Designing a nanobody against a DinI family protein

The target, a DinI family protein: MRIEISIAKEKISKMPKGSTEALKQEMTRRVSKRYDDVEVIVKSASNDGLSVFRVTDKDEAKAFVQETLQDTWENADDWFVQ

The starting nanobody, numbered sequentially along its chain: QVQLVESGGGLVQPRGSLRLSCAASGFSVRLARMSWYRQAPGKEREMVSTIFSTNGRTNYSDSVKGRFTISRDNAKNTVYLHMNSLKPEDTAVYYCNAATFFNNPWGQGTQVTVSS

Backbone model:
Amino acid sequence: MRIEISIAKEKISKMPKGSTEALKQEMTRRVSKRYDDVEVIVKSASNDGLSVFRVTDKDEAKAFVQETLQDTWENADDWFVQ
Amino acid sequence: QVQLVESGGGLVQPRGSLRLSCAASGFSVRLARMSWYRQAPGKEREMVSTIFSTNGRTNYSDSVKGRFTISRDNAKNTVYLHMNSLKPEDTAVYYCNAATFFNNPWGQGTQVTVSS
């Protein structure tokens, strides 16, 4: 499974130093509980986006990853200590 | 395309009850942290209550704990604020807010007036 998290350039420039790597690591940890061979890419882009590749059931996988991303993002105090 | 519409505000007597609704379109309330804020005249907007997306955890400001309840209806894509034991101090414009990974929309507000 490959997960690409795109963050708009204006938003990413305002994020704390190290937060994109921490997001990548935390998403990898959480998604790996359910899926094998998880690769998470966090990148700067023109627009925010979420894409999931290399999986047999894309709809189910994307729904799980999107829910996981939302929970991870809204509870950053639980996993990111600056 | 993303929109929040509050309704259910009005004039109510002290110790009365009221239910506010926040109807969402363009995104799923199940995938958002949904919050109610309020702003009284001459005061800053303050958080009232929050319901978190995946685990359904709720938070309340100290001023409303035990009196207000936030809930979510995923089928109607709507969030509610059940307000009981209302006080004149609860008089404000109430705003719905959503926070997702991608956006943070606000509604236009609904007026709640608690008067003797």

All structures and binding effects described here are computed, not measured.

Step 1. Problem: What does arginine in place of the binder's Thr54, in CDR2, do? Solution: Predicted binding is reduced. Neither version settles into a reliable position on the target, so there are no contacts to explain the result. The starting design remains the current lead.

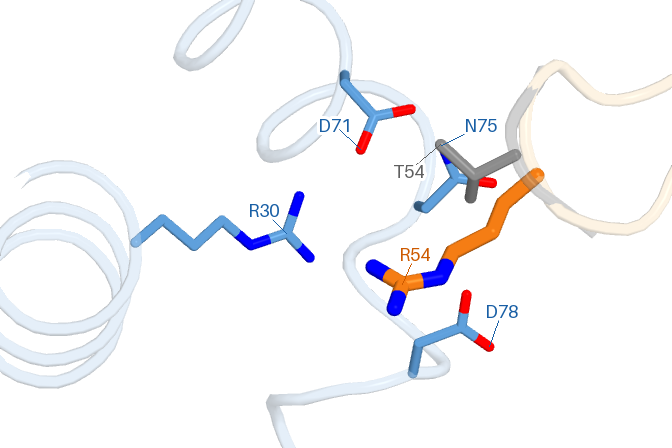
Arginine in place of Thr54 near the target's Arg30, Asp71, Asn75 and Asp78, with the old binder laid onto the new pose (old side chain gray, new orange, target blue). Here and below, any dashes link polar atoms that lie close in one sampled model; the text counts only contacts that most of the models share.

Step 2. Problem: How does tyrosine in place of Ala99, in CDR3, fare? Solution: It is expected to help greatly, and this design becomes the current lead. The binder now takes a definite position. Tyr99 lies against the target's Trp73 and Glu74, hydrogen-bonds to Trp73, and makes a backbone hydrogen bond with Gln70. Its ring probably covers helix surface that alanine cannot reach.

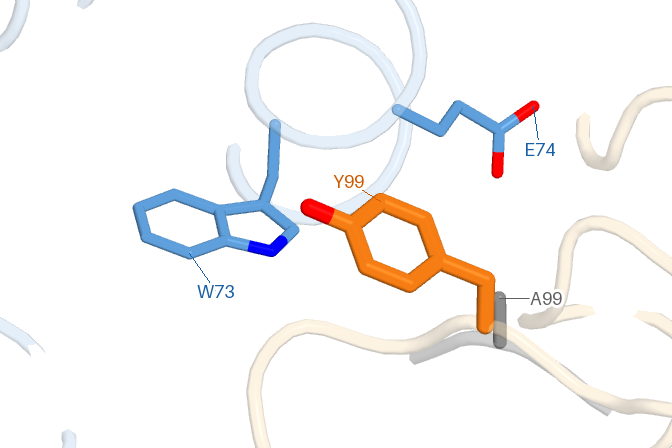
Tyrosine in place of Ala99, with the target's Trp73 and Glu74.

Step 3. Problem: What follows from lysine in place of Phe101 in CDR3? Solution: Predicted binding is sharply reduced, and Phe101 stays. Its ring rests against the target's Ile5, Ile7, Asp48, Leu69 and Trp73, and backbone hydrogen bonds link it to Lys11 and Gln70. With lysine, the binder's placement becomes uncertain. A charged, flexible chain likely suits this mostly nonpolar pocket poorly.

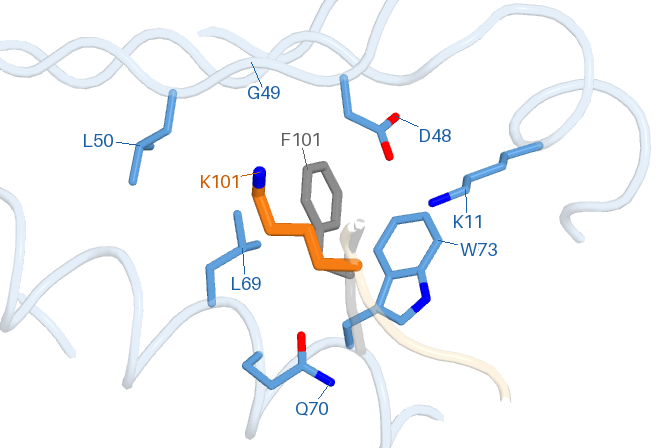
Lysine in place of Phe101, with target residues including Asp48, Leu69 and Trp73.

Step 4. Problem: What about arginine in place of Phe52 in CDR2? Solution: Predicted binding is essentially unchanged, so the current lead keeps Phe52. The ring lies against the target's Glu74 and Asn75. Arginine touches and hydrogen-bonds to Asn75 and forms a salt bridge with Asp78, but it leaves Glu74, and the binder's Arg57 loses its hydrogen bond to Asn75. Gains and losses seem to cancel.

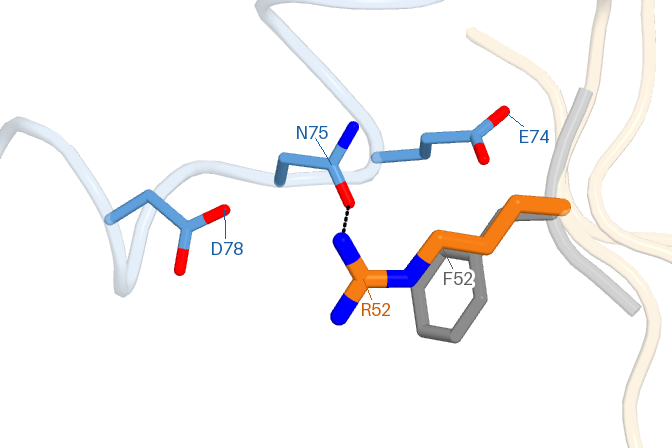
Arginine in place of Phe52, with the target's Glu74, Asn75 and Asp78.

Step 5. Problem: What is the effect of alanine in place of Ser53 in CDR2? Solution: The mutation is expected to hurt badly and is dropped. Ser53 hydrogen-bonds to the target's Glu74 through both backbone and side chain, whereas the alanine variant has no dependable binding position. Alanine lacks only the hydroxyl, which suggests that this group's bond to the carboxylate matters.

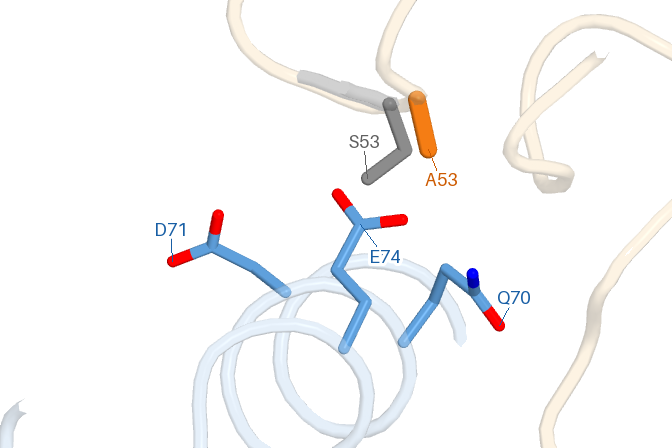
Alanine in place of Ser53, with the target's Gln70, Asp71 and Glu74.

Step 6. Problem: How does the design respond to leucine in place of Ala32 in CDR1? Solution: Predicted binding falls steeply, so Ala32 stays. Alanine only grazes the target's Gln70 and Glu74, and with leucine no clear arrangement emerges. A light contact need not mean spare room: the larger side chain may crowd the helix or the neighboring binder loops.

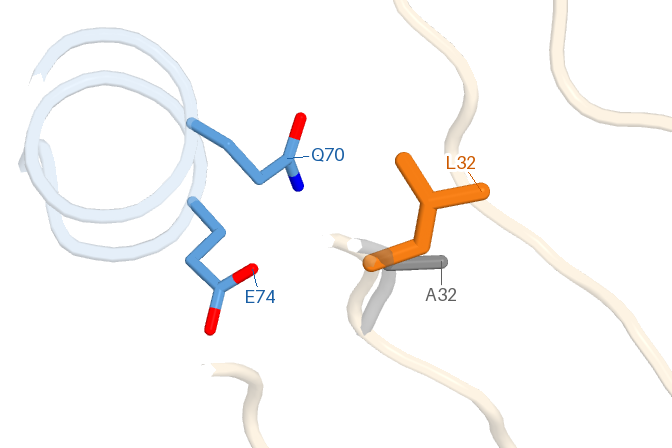
Leucine in place of Ala32 beside the target's Gln70 and Glu74, with the variant laid onto the earlier design's pose.

Step 7. Problem: What happens with tryptophan in place of Tyr99? Solution: Predicted binding is much reduced, and tyrosine stays. Tryptophan keeps the backbone hydrogen bond with the target's Gln70 and still touches Trp73, but loses the hydrogen bond to Trp73 and the packing against Glu74. The site appears to depend on ring shape as well as aromatic character.

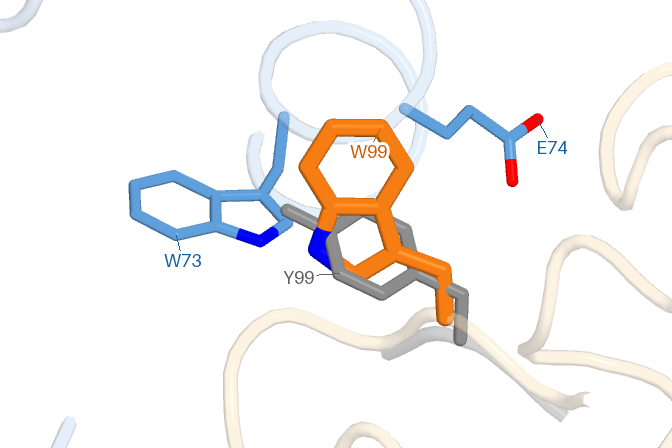
Tryptophan in place of Tyr99, with the target's Trp73 and Glu74.

Step 8. Problem: What comes of histidine in place of Ser53 together with glycine in place of Phe101? Solution: The pair is expected to hurt severely and is discarded. The binder cannot be placed reliably. Histidine may disrupt serine's bonding to the target's Glu74, and glycine leaves nothing to fill the pocket by Ile5, Ile7 and Leu69. Their shares of the loss cannot be separated.

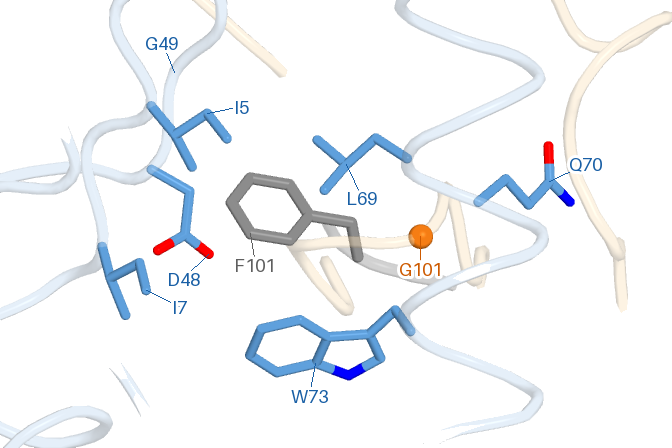
Glycine in place of Phe101, with target residues including Ile5, Ile7, Leu69 and Trp73.

Step 9. Problem: How does glutamine in place of Thr100, in CDR3, turn out? Solution: A large drop in binding is predicted, and Thr100 stays. Threonine just brushes the target's Gln70 and Trp73, yet the glutamine variant finds no settled position. Those light contacts explain little, though a longer side chain might disturb the loop between the binder's Tyr99 and Phe101.

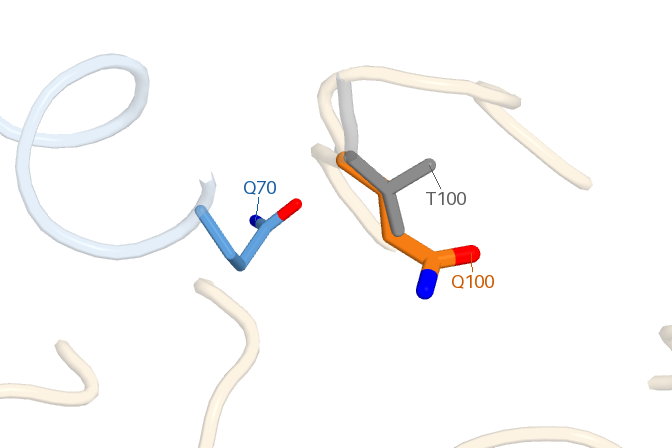
Glutamine in place of Thr100, with the target's Gln70.

Step 10. Problem: What does asparagine in place of Tyr99 do? Solution: Predicted binding is greatly reduced, leaving the current lead as it was. The backbone hydrogen bond with the target's Gln70 survives, but the hydrogen bond to Trp73 and the packing on Trp73 and Glu74 disappear. A short amide apparently cannot cover what the tyrosine ring does.

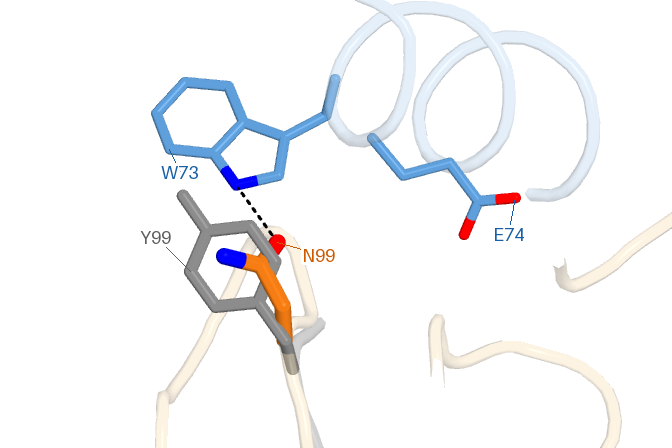
Asparagine in place of Tyr99, with the target's Trp73 and Glu74.

Step 11. Problem: What results from leucine in place of Arg57 in CDR2? Solution: It is expected to hurt considerably, so Arg57 stays. Arginine hydrogen-bonds to the target's Asn75, while leucine makes no lasting contact. The binder's Thr54 also shifts from the target's Asp71 to Glu67, suggesting that arginine's long polar reach helps position the loop.

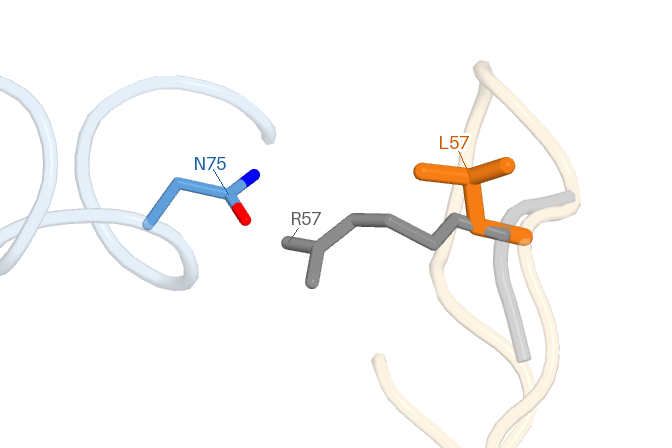
Leucine in place of Arg57, with the target's Asn75.

Step 12. Problem: What about tyrosine in place of Phe102 in CDR3? Solution: Predicted binding is improved, and the mutation joins the current lead. Phenylalanine lies against the target's Asp48 and Gly49, and tyrosine keeps the Asp48 contact without adding a hydrogen bond to the target. The contacts do not explain the gain, although a hydroxyl may suit these polar surroundings.

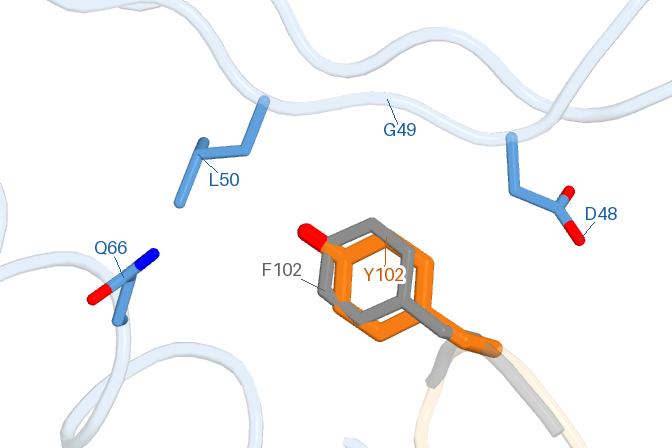
Tyrosine in place of Phe102, with the target's Asp48, Gly49, Leu50 and Gln66.

Step 13. Problem: How does leucine in place of Ser53 fare alongside tryptophan in place of Tyr102? Solution: Predicted binding is far weaker, and neither is kept. The binder's position becomes doubtful. Leucine has no hydroxyl to offer the target's Glu74, and tryptophan may be too bulky beside Asp48. Either or both could be responsible.

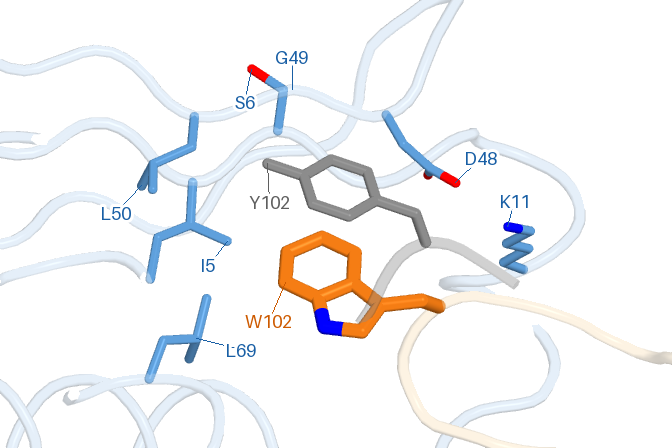
Tryptophan in place of Tyr102, with target residues including Lys11, Asp48, Gly49 and Leu50.

Step 14. Problem: What is the effect of tryptophan in place of Phe101? Solution: The mutation is expected to hurt substantially, so Phe101 stays. Tryptophan still touches the target's Asp48, Leu69 and Trp73 and adds Gly49, but loses Ile5 and Ile7. The backbone hydrogen bond with Gln70 holds, while the one with Lys11 passes to the binder's Tyr102. The larger ring probably cannot sit as deeply in the pocket.

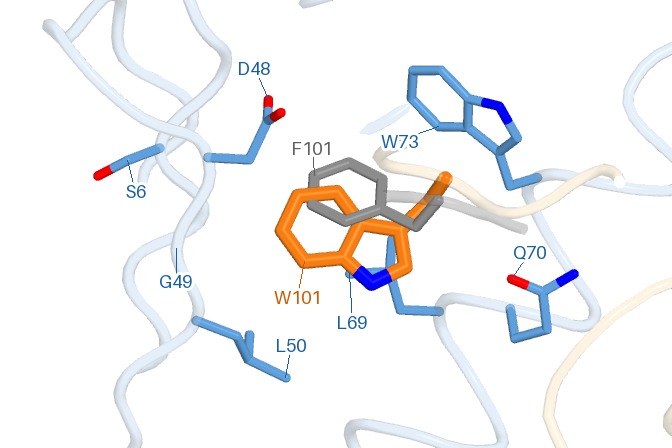
Tryptophan in place of Phe101, with target residues including Asp48, Gly49, Leu69 and Trp73.

Step 15. Problem: What follows from histidine in place of Tyr99 combined with tryptophan in place of Tyr102? Solution: Predicted binding drops heavily, and both tyrosines stay. No trustworthy complex emerges. Histidine may be too small to span the target's Trp73 and Glu74, and tryptophan may fit poorly at Asp48, but neither mutation is tested alone.

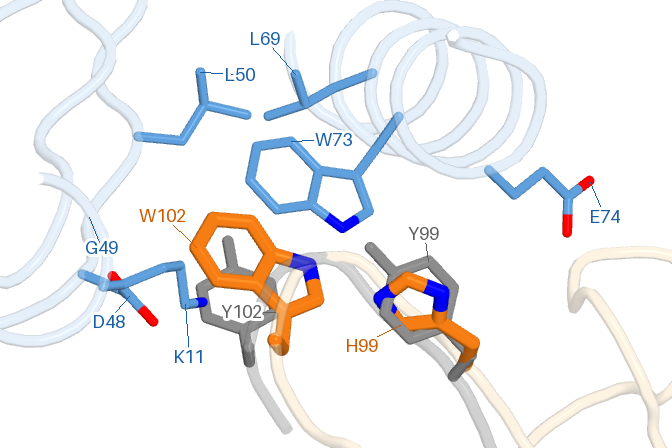
Histidine in place of Tyr99 and tryptophan in place of Tyr102, with target residues including Asp48, Trp73 and Glu74.

Step 16. Problem: What happens with tryptophan in place of Thr100? Solution: Predicted binding is strongly reduced, and the mutation is set aside. In the current lead, Thr100 makes a backbone hydrogen bond with the target's Trp73, whereas the variant has no well-defined position. As with glutamine, the likely trouble is size.

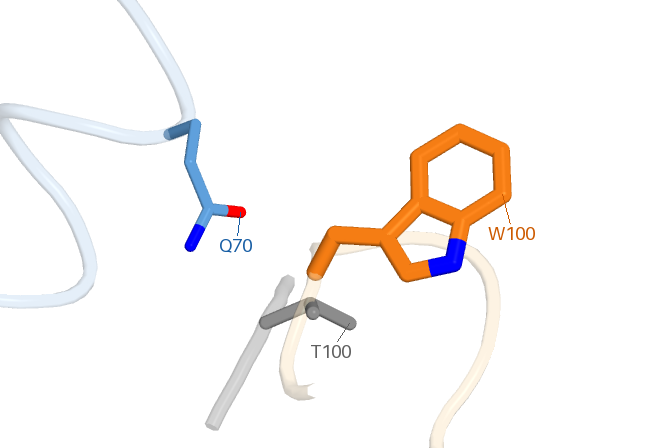
Tryptophan in place of Thr100, with the target's Gln70.

Step 17. Problem: What comes of arginine in place of Thr54 together with serine in place of Thr100? Solution: The pair is expected to help, and both enter the current lead. Thr54 touches and hydrogen-bonds to the target's Asp71. Arg54 still touches Asp71, but reaches Thr68 for packing and a hydrogen bond. Ser100 keeps the backbone bond with the target's Trp73, while the binder's Tyr99 loses its hydrogen bond to that residue. Neither mutation can be credited alone. Arg54 was predicted to hurt in step 1, but that binder had no settled position.

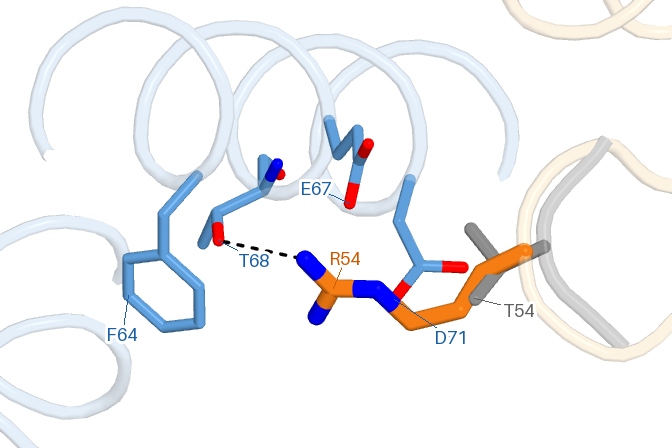
Arginine in place of Thr54, with the target's Phe64, Glu67, Thr68 and Asp71.

Step 18. Problem: How does leucine in place of the binder's Arg30, in CDR1, fare? Solution: Predicted binding is about the same, so Arg30 stays. Its salt bridge with the target's Glu67 is lost, and leucine forms no persistent contact. The bridge seems to add little, perhaps because water competes for both charges.

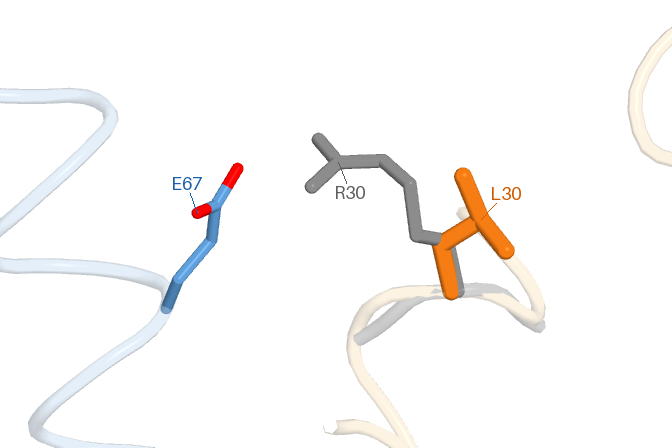
Leucine in place of the binder's Arg30, with the target's Glu67.

The best design overall comes from step 17 and carries Arg54, Tyr99, Ser100 and Tyr102. Its interface is modelled with confidence, and its predicted binding is far better than that of the starting design.

Final sequence: QVQLVESGGGLVQPRGSLRLSCAASGFSVRLARMSWYRQAPGKEREMVSTIFSRNGRTNYSDSVKGRFTISRDNAKNTVYLHMNSLKPEDTAVYYCNAYSFYNNPWGQGTQVTVSS

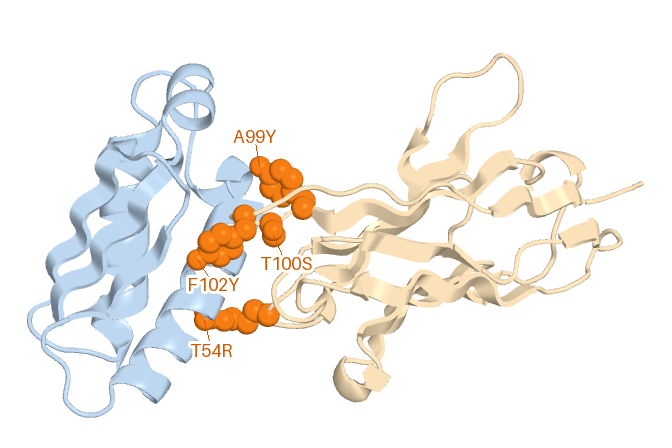
The whole final complex, with the target pale blue, the binder pale orange and the side chains that differ from the start as orange spheres.

For this target, the predictions favor a binder that follows the helix from Glu67 to Glu74 and fills the neighboring pocket lined by Ile5, Ile7, Leu69 and Trp73. In CDR3, they favor phenylalanine at 101 for that pocket and tyrosine at 99 against the target's Trp73 and Glu74. A small serine or threonine suits 100, and tyrosine suits 102 beside the target's Asp48.

In CDR2, they favor serine at 53 for the target's Glu74, arginine at 57 for Asn75 and, at least alongside Ser100, arginine at 54 for Thr68 and Asp71. The binder's positions 30 and 52 each tolerate the alternative tried. The predictions argue against added bulk at 32 or 100, tryptophan at 99 or 101, a short side chain at 99, a positive charge at 101, and removing the hydrogen-bonding groups at 53 or 57.